The starting design was a helical minibinder of 86 residues, set against a HEAT repeat domain-containing protein from Gammaproteobacteria.

Target sequence: MSSDSTMNQRITPFRVMAAGASWRMFGSRRAAETLLQAMSGGDEQSRMLAGMSLIKAGRRSFDLIMERVEASEASTALVRLLPDIDGERARKVLQSIAAGDQGELKETARECVDLLDRIDSLAPEDR

Starting binder sequence: EPGRRIDKMMKQFKKYGSDDSEPSREFFVLYFAYKLLVEKLANTKDPEERAELEEDMELAEEVLENILKFLKKIYKKNKKKKKKKK

Modelled complex:
């Protein structure tokens, strides 16, 4: 074929489910790469499953995403997951990213902080 | 060969799994997904598609085995904690 085999590999829901289980249970770096590839190259269903799998793994995924941000290898899609993983921790990190120099991530981070602020202002238990 | 391996995995799951644990639910879902992959492979002729399915099956097998090892470890740990049994 004209492209690398990784380009021709379809990110299927089955691969995402298997990788999600492996990431959540064992922290498999190979599984993490599969989930990250699904976030960037998967169809809508695969992207949603990968995002949910990353969110459900909690701190492990937060640390993975931060590792990618610090290496200047994170996508905006990954950054958008941070609020769903841990909103309070995410706020501090997102404010730092918004103040930084990583162009596209900067704008995304500000959008996420604005969303968190909007959610806080809508808290139903204001009484 | 795949059918035999699946039967062995399910037998172990019946011993070490439970309805209440997240690892057991993960196993069950992935087990069904694996069985669907086996059936799809049997109906797939295109070599490139077959290779992709076989890769998916290999990944699923690895994860299923690791979940079983994890469940077995938990089972042994819980047995030690309980000392007294009914």
């Amino acid at each position: 074929m004209s492209s690398d085999s990784t380009m021709n590999q379809r990110i299927t829901p089955f691969r995402v489910m298997a990788a999600g289980a492996s990431w959540r249970m064992f922290g498999s770096r190979r599984a993490a790469e599969t989930l990250l590839q699904a976030m960037s190259g998967g169809d809508e269903q695969s992207r949603m499953l990968a995002g949910m799998s990353l969110i459900k793994a909690g701190r492990r995924s937060f640390d993975l995403i931060m590792e990618r941000v610090e290496a200047s290898e994170a996508s905006t899609a990954l950054v958008r997951l941070l609020p769903d993983i841990d909103g309070e921790r995410a706020r501090k990190v997102l404010q730092s990213i918004a103040a930084g120099d990583q162009g596209e991530l900067k704008e995304t981070a500000r959008e996420c902080v604005d969303l968190l602020d909007r959610i806080d202002s809508l808290a139903p238990e204001d009484r | 060969e795949p059918g035999r391996r699946i039967d062995k995995m399910m037998k172990q799951f019946k011993k070490y799994g439970s309805d209440d644990s997240e690892p057991s639910r993960e196993f069950f879902v992935l087990y069904f997904a694996y069985k669907l992959l086996v059936e799809k492979l049997a109906n797939t002729k295109d070599p490139e598609e077959r290779a992709e399915l076989e890769e998916d099956m290999e990944l699923a097998e690895e994860v299923l085995e690791n979940i079983l090892k994890f469940l077995k470890k938990i089972y042994k740990k819980n047995k030690k904690k309980k000392k007294k049994k009914k």

The binder sat with its second and third helices against a mostly helical stretch of the target. At one end, binder residues E52, E55 and D56 met the target's R10 and R15, while A33 and L37 lay against its F14. In the middle, binder L30, L59 and V63 covered the target's small A18 and S22. At the other end, binder P23, N66, I67 and F70 gathered around the target's M25 and F26, and E26 and E22 formed salt bridges with its R24 and K56, respectively.

All structures, and all judgments of whether binding rose, fell or held steady, came from computation rather than measurement. Each mutant was made from and compared with the parent sequence, meaning the best design up to that point.

## Mutant 1

E55Q+E62D was predicted to be tolerated, leaving the parent sequence in place. Binder E55 had formed a salt bridge with the target's R15, which neutral glutamine cannot do, while E62 had no steady contact. The mutant's position on the target was uncertain, so contacts could not explain the tie.

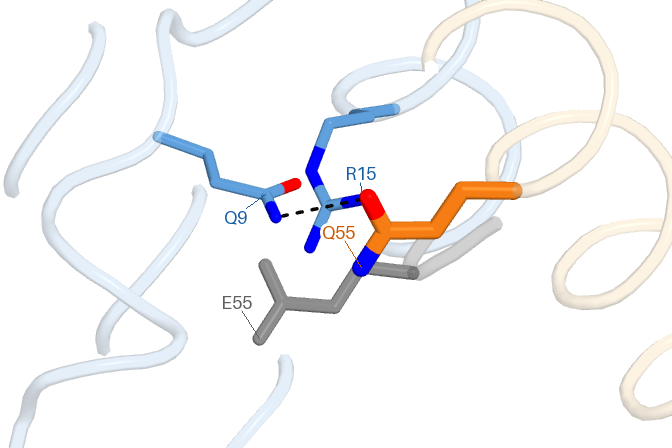
E55Q is shown near the target's Q9 and R15, with the old side chain gray, the new one orange and target residues blue. These views use one predicted model apiece and draw its polar contacts as dashes; the text goes by what most predictions agree on, which may be fewer bonds.

## Mutant 2

E26D+E48R+N66K was expected to enhance affinity and became the parent sequence. The shorter D26 kept both the salt bridge to the target's R24 and the contact with its A21. K66 lay against target F26 as asparagine had, and position 48 stayed off the interface. Elsewhere, binder E22 paired with target R24, E55 with target R10, and L30 reached target M17, although F70 left target M25. The added charge pairing may have helped, but no single replacement could be credited.

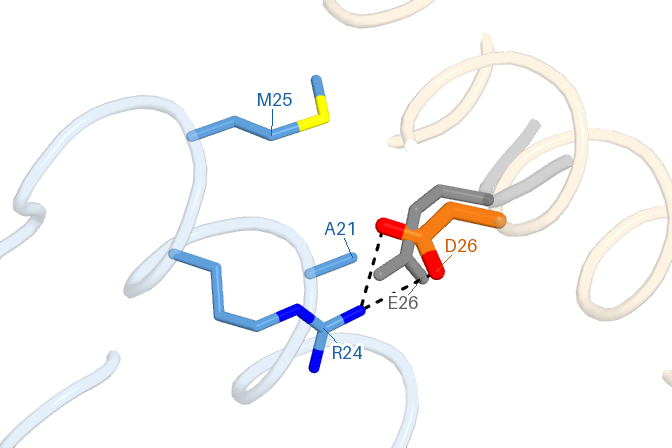
E26D is shown with the target's A21, R24 and M25.

## Mutant 3

P2D+A33L underperformed in silico and could not be placed reliably. Binder P2 had no steady contact, whereas A33 had rested on the target's F14. Leucine may have been too bulky beside that ring, though an effect of P2D could not be excluded.

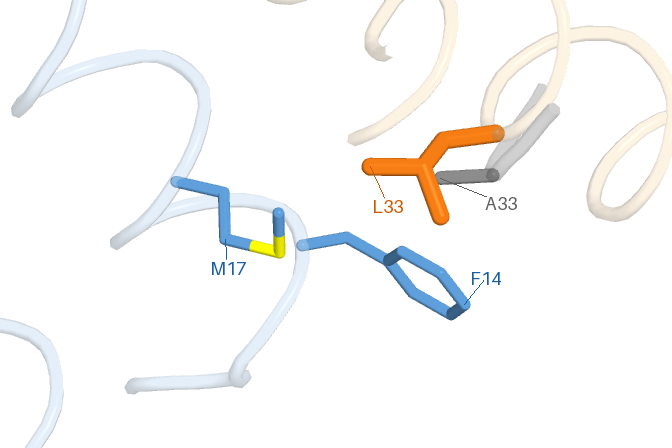
A33L is shown beside the target's F14 and M17.

## Mutant 4

With P23T+D26E, the modelled interface deteriorated. T23 still touched the target's M25. The longer E26 kept its salt bridge to target R24 but leaned on M25 instead of A21. Binder E22, L30 and I67 also lost their hold on target R24, M17 and M25, respectively. Either the longer acid or the loss of proline's rigidity may have shifted this end of the binder.

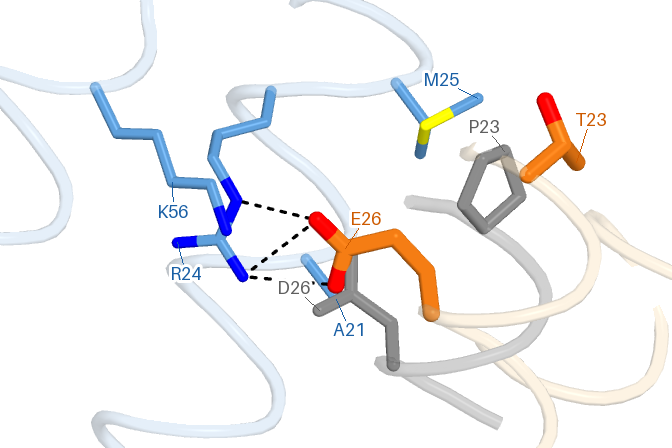
D26E and P23T are shown among the target's A21, R24, M25 and K56.

## Mutant 5

E22A+D26E+E52D+D56R was predicted to be severely damaging, and no trustworthy binding mode emerged. E22A removed an acid that had paired with the target's R24, while the other replacements altered its neighbor D26 and the partners of target R10. Binder D56 had bridged target R10 and R15, so arginine there plausibly turned attraction into repulsion, though it was only one of several changes.

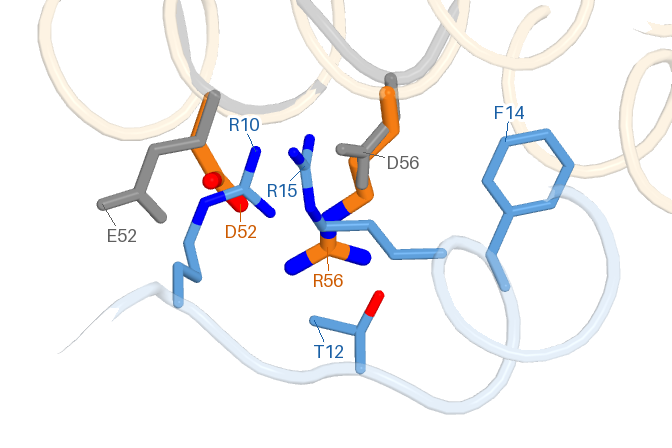
D56R and E52D are shown with the target's R10, T12, F14 and R15, the mutant laid onto the earlier design's pose.

## Mutant 6

A33L+E62L was computed to be strongly unfavorable, with no dependable pose. Binder E62 had only grazed the target's R30, and leucine removed its charge. This second setback involving A33L added to the suspicion that target F14 left little room at binder position 33.

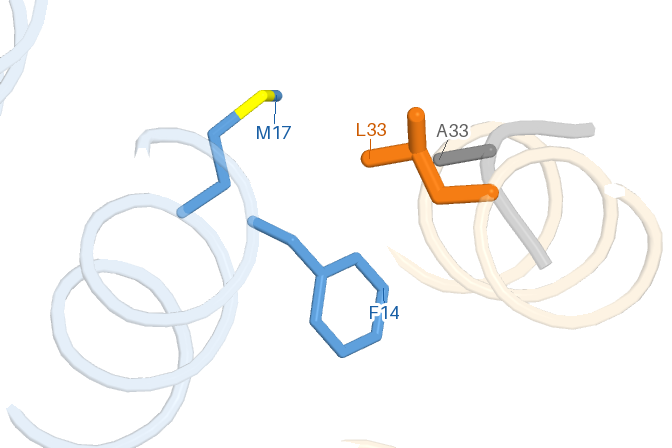
A33L is shown with the target's F14 and M17.

## Mutant 7

L30F+L37I+V63R+K66E was expected to reduce affinity. F30 spread beyond the target's M17 and A18 to F14 and A21. R63 hydrogen-bonded to the backbone of target A18, where valine had made only slight contact, and E66 stayed on target F26. However, I37 nearly lost target F14, binder D26 left target A21, and binder E52 traded its packing and backbone hydrogen bond with target R10 for a salt bridge. Larger central side chains may have gained contacts at their neighbors' expense.

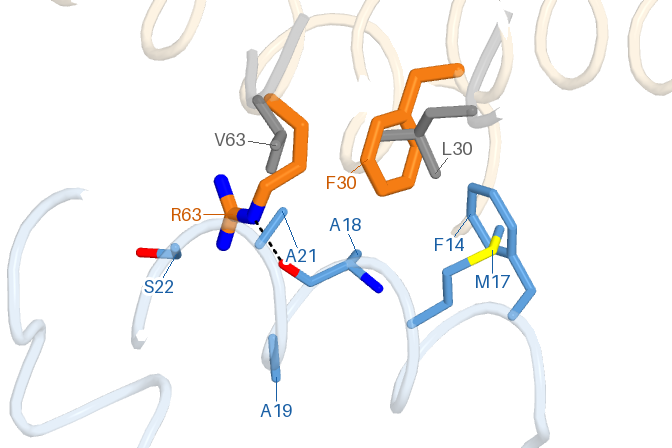
L30F and V63R are shown with the target's F14, M17, A18, A19, A21 and S22.

## Mutant 8

E55S+D56V+V63K underperformed badly in silico, and its placement was uncertain. Binder E55 had paired with the target's R10, and D56 with both R10 and R15. Serine and valine offered these arginines no countercharge, a likely cost. Lysine also brought a long, charged side chain to a position near the target's nonpolar A18 and A21.

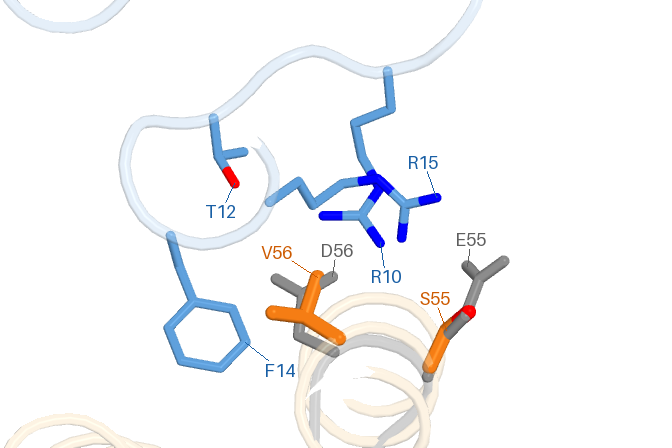
D56V and E55S are shown with the target's R10, T12, F14 and R15, the mutant superposed on the earlier design's pose.

## Mutant 9

K66A+I67L was computed to be unfavorable and gave no reliable complex. Binder K66 had rested on the target's F26, and I67 on its M25. Alanine lacks the long carbon chain that lysine can lay against a ring, whereas leucine keeps isoleucine's size. That made K66A the more natural suspect, without proving it.

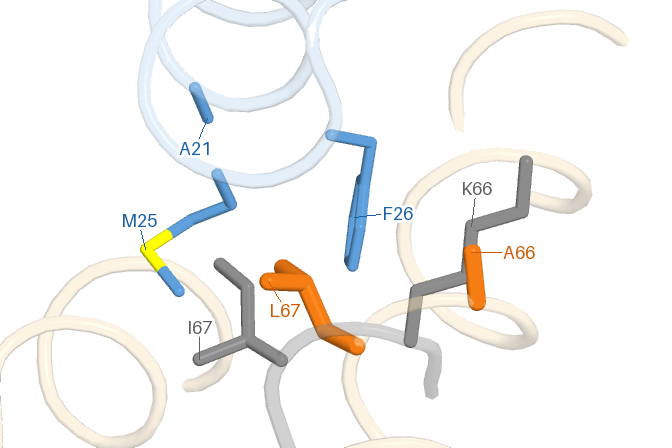
I67L and K66A are shown near the target's A21, M25 and F26.

## Mutant 10

The modelled interface improved with Y34E+E52N, which was carried forward. N52 kept glutamate's packing and backbone hydrogen bond with the target's R10 and added further hydrogen bonding to it. E34, like the tyrosine before it, only brushed target F14, and binder V63 gained contact with target S22. A neutral amide thus seemed to suit R10, although Y34E may have contributed.

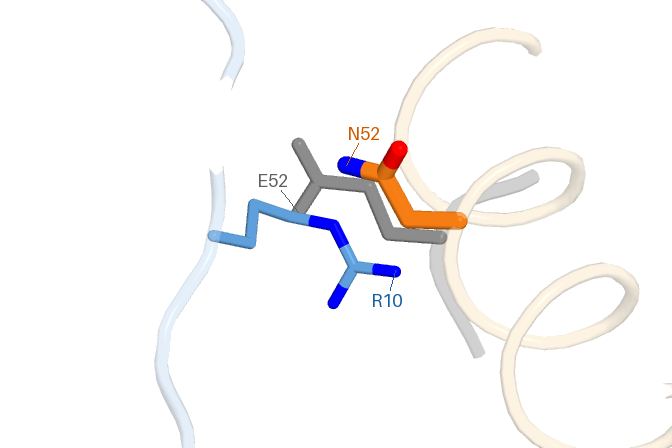
E52N is shown beside the target's R10.

## Mutant 11

A33L+A60M+E62D+K66I was expected to reduce affinity sharply, and its binding mode was unresolved. Binder A33 and A60 had both lain against the target's F14, so enlarging them this much may have crowded the ring. The other replacements changed E62, by now paired with target R30, and K66, which had covered target F26.

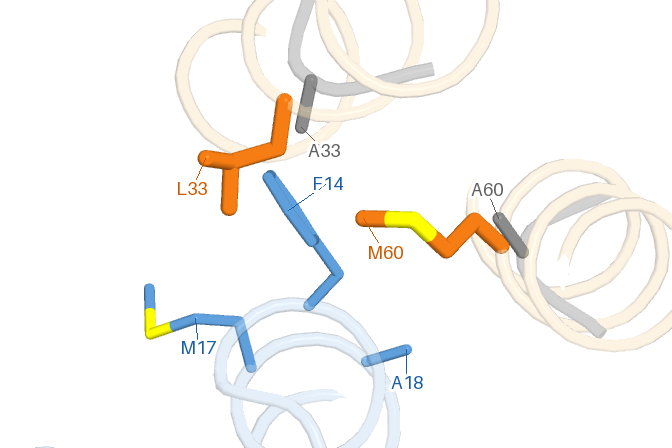
A33L and A60M are shown with the target's F14, M17 and A18.

## Mutant 12

A60V+I67L outperformed the parent sequence in silico and replaced it. L67 touched the target's M25 and F26 just as isoleucine had, while V60 only skimmed target F14 and A18. Binder K40 gained contact with target F14, and D56 hydrogen-bonded to target T12 while giving up its packing on F14 and R15. Binder N52 lost its backbone hydrogen bond to target R10. This exchange did not clearly explain the gain, but it showed that leucine at 67 could be accommodated.

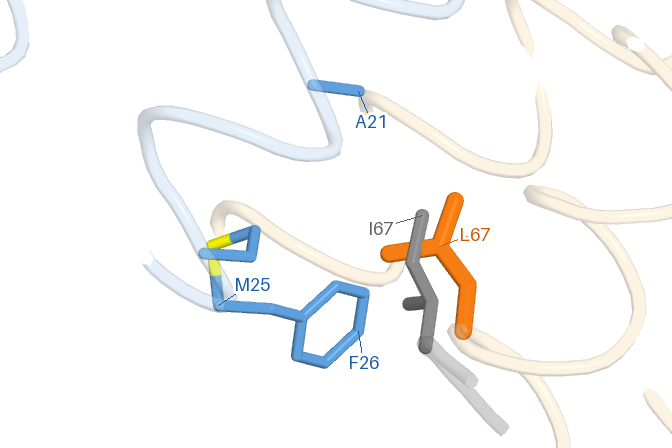
I67L is shown with the target's A21, M25 and F26.

## Mutant 13

K40Y+L59M was computed to be about neutral and was not kept. Y40 lay against the target's F14 as lysine had, and M59 extended from target R15 to A18 and A19. Binder N52 and D56 also gained contacts with target R15. Touching more of the target brought no clear predicted benefit.

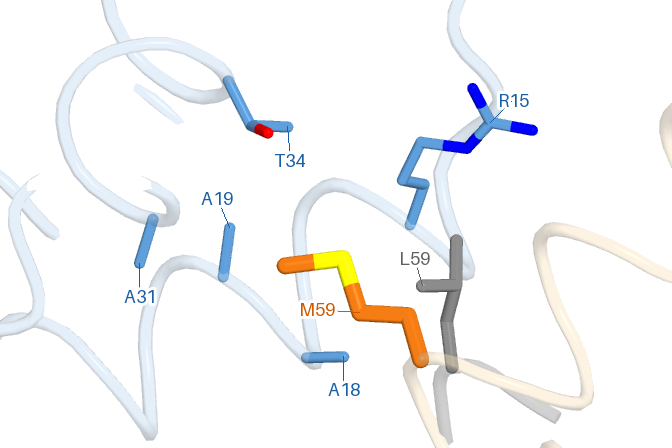
L59M is shown with the target's R15, A18, A19, A31 and T34.

## Mutant 14

The modelled interface deteriorated greatly with L30H+R48T+L67I. H30 still touched the target's M17 and A18, but placed a polar ring on a nonpolar surface. I67 kept target M25 and lost F26, while position 48 remained out of contact. Binder D26 slid from target A21 to M25, V29 reached target M17, and K40 left target F14. Since isoleucine at 67 had served in earlier parent sequences, histidine seemed the likelier main cause.

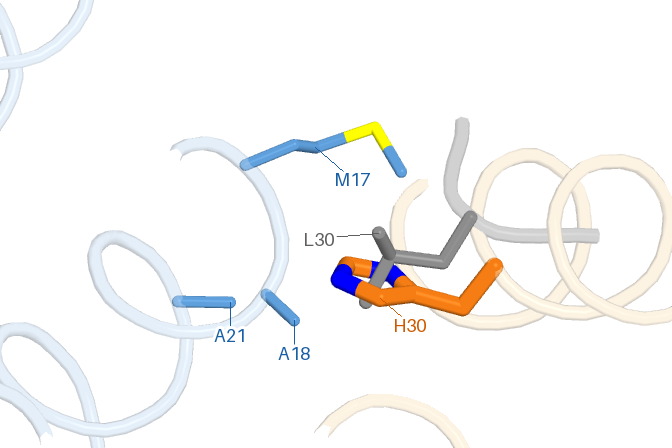
L30H is shown against the target's M17, A18 and A21.

## Mutant 15

D26V+L67W was predicted to be highly damaging and lacked a convincing pose. Valine could not replace the salt bridge between binder D26 and the target's R24. Tryptophan may also have overfilled the space that leucine had occupied beside target M25 and F26.

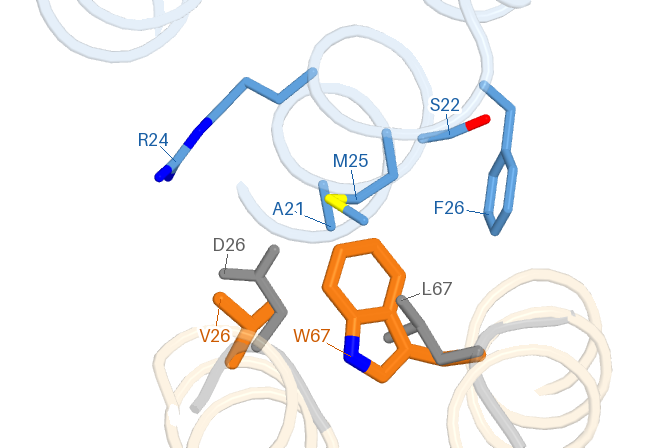
L67W and D26V are shown with the target's A21, S22, R24, M25 and F26.

## Mutant 16

A33M+L37F+E55Y+F70A fell far behind the parent sequence in silico, with no secure placement. It enlarged binder residues that had touched the target's F14, removed an acid paired with its R15, and took away the ring covering its M25 and F26. Any of these could have mattered.

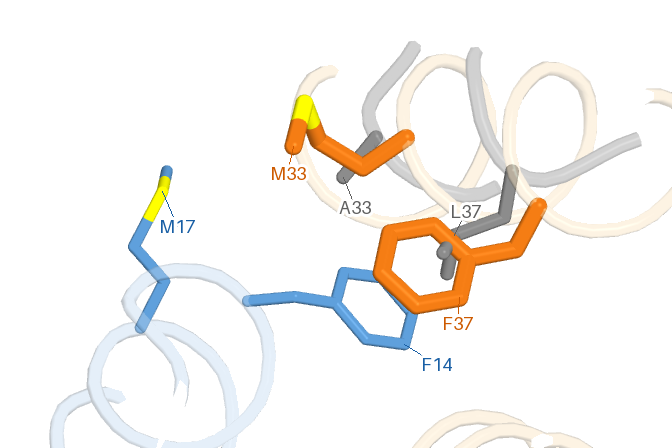
A33M and L37F are shown beside the target's F14 and M17.

## Mutant 17

L37F+E55R+K66E was computed to be very unfavorable, and its pose was again doubtful. Binder E55 had paired with the target's R15, so arginine probably introduced repulsion, a harsher change than the tolerated glutamine of mutant 1. F37 added bulk beside target F14, and E66 reversed the charge next to target F26.

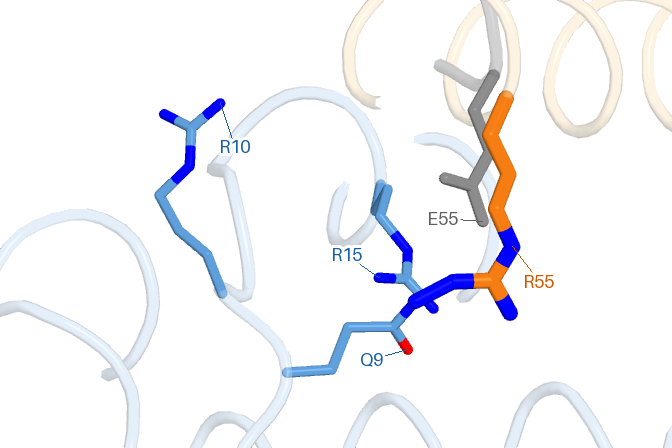
E55R is shown near the target's Q9, R10 and R15.

## Mutant 18

L36Q+T44S+L59V+K85N was predicted to be advantageous and was adopted. Q36 settled against the target's F14, which leucine had only grazed. The smaller V59 kept contact with target R15, and binder N52 regained its backbone hydrogen bond to target R10. Binder loop positions 44 and 85 made no steady contact before or after. A closer fit around F14 and R15 was a plausible reason, though no replacement was tested alone.

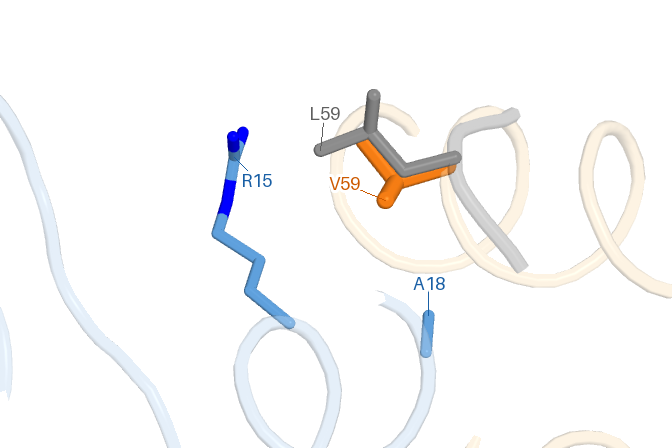
L59V is shown with the target's R15 and A18.

## The resulting design

Mutant 18 was the best design overall. It far outperformed the start in silico, and its interface was predicted with confidence. It carried E26D+Y34E+L36Q+T44S+E48R+E52N+L59V+A60V+N66K+I67L+K85N.

Final binder sequence: EPGRRIDKMMKQFKKYGSDDSEPSRDFFVLYFAEKQLVEKLANSKDPRERANLEEDMEVVEEVLEKLLKFLKKIYKKNKKKKKKNK

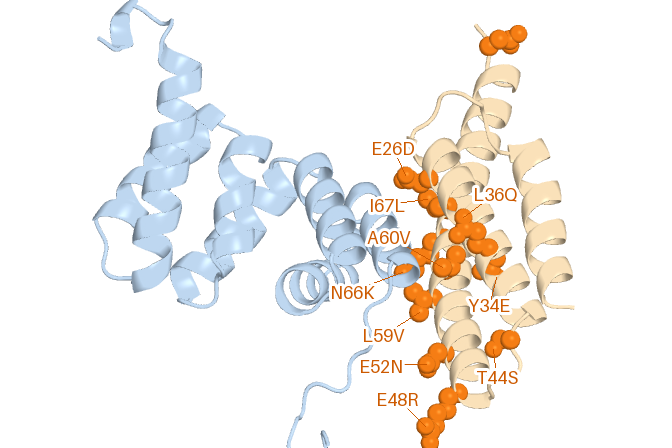
The whole final complex is shown with the target pale blue, the binder pale orange and side chains that differ from the start as orange spheres.

## What the target wanted

Because replacements always came in groups, the preferences at single positions remained inferences. Around the target's arginines, the predictions favored acidic and hydrogen-bonding partners. Binder D56 and E55 paired with target R10 and R15, D56 also bonded to target T12, and N52 bonded to R10. At the other end, binder E22 and the short D26 paired with target R24. Mutants that put arginine at 55 or 56, or valine at 26 or 56, fared much worse.

Around the target's F14, the predictions favored a small A33, with Q36, L37, K40 and V60 completing the binder's enclosure. Every mutant with leucine or methionine at 33, or phenylalanine at 37, lost ground. Across target R15, M17, A18 and S22, they favored modest aliphatic side chains at binder L30, V59 and V63, rather than rings at 30 or long basic residues at 63.

Over the target's M25 and F26, the predictions favored nonpolar cover from binder P23, L67, F70 and the carbon chain of K66. Throughout, the preferred designs combined complementary charges at both ends with closely fitting side chains between them, while added bulk and reversed charges against the target's arginines were the changes to avoid.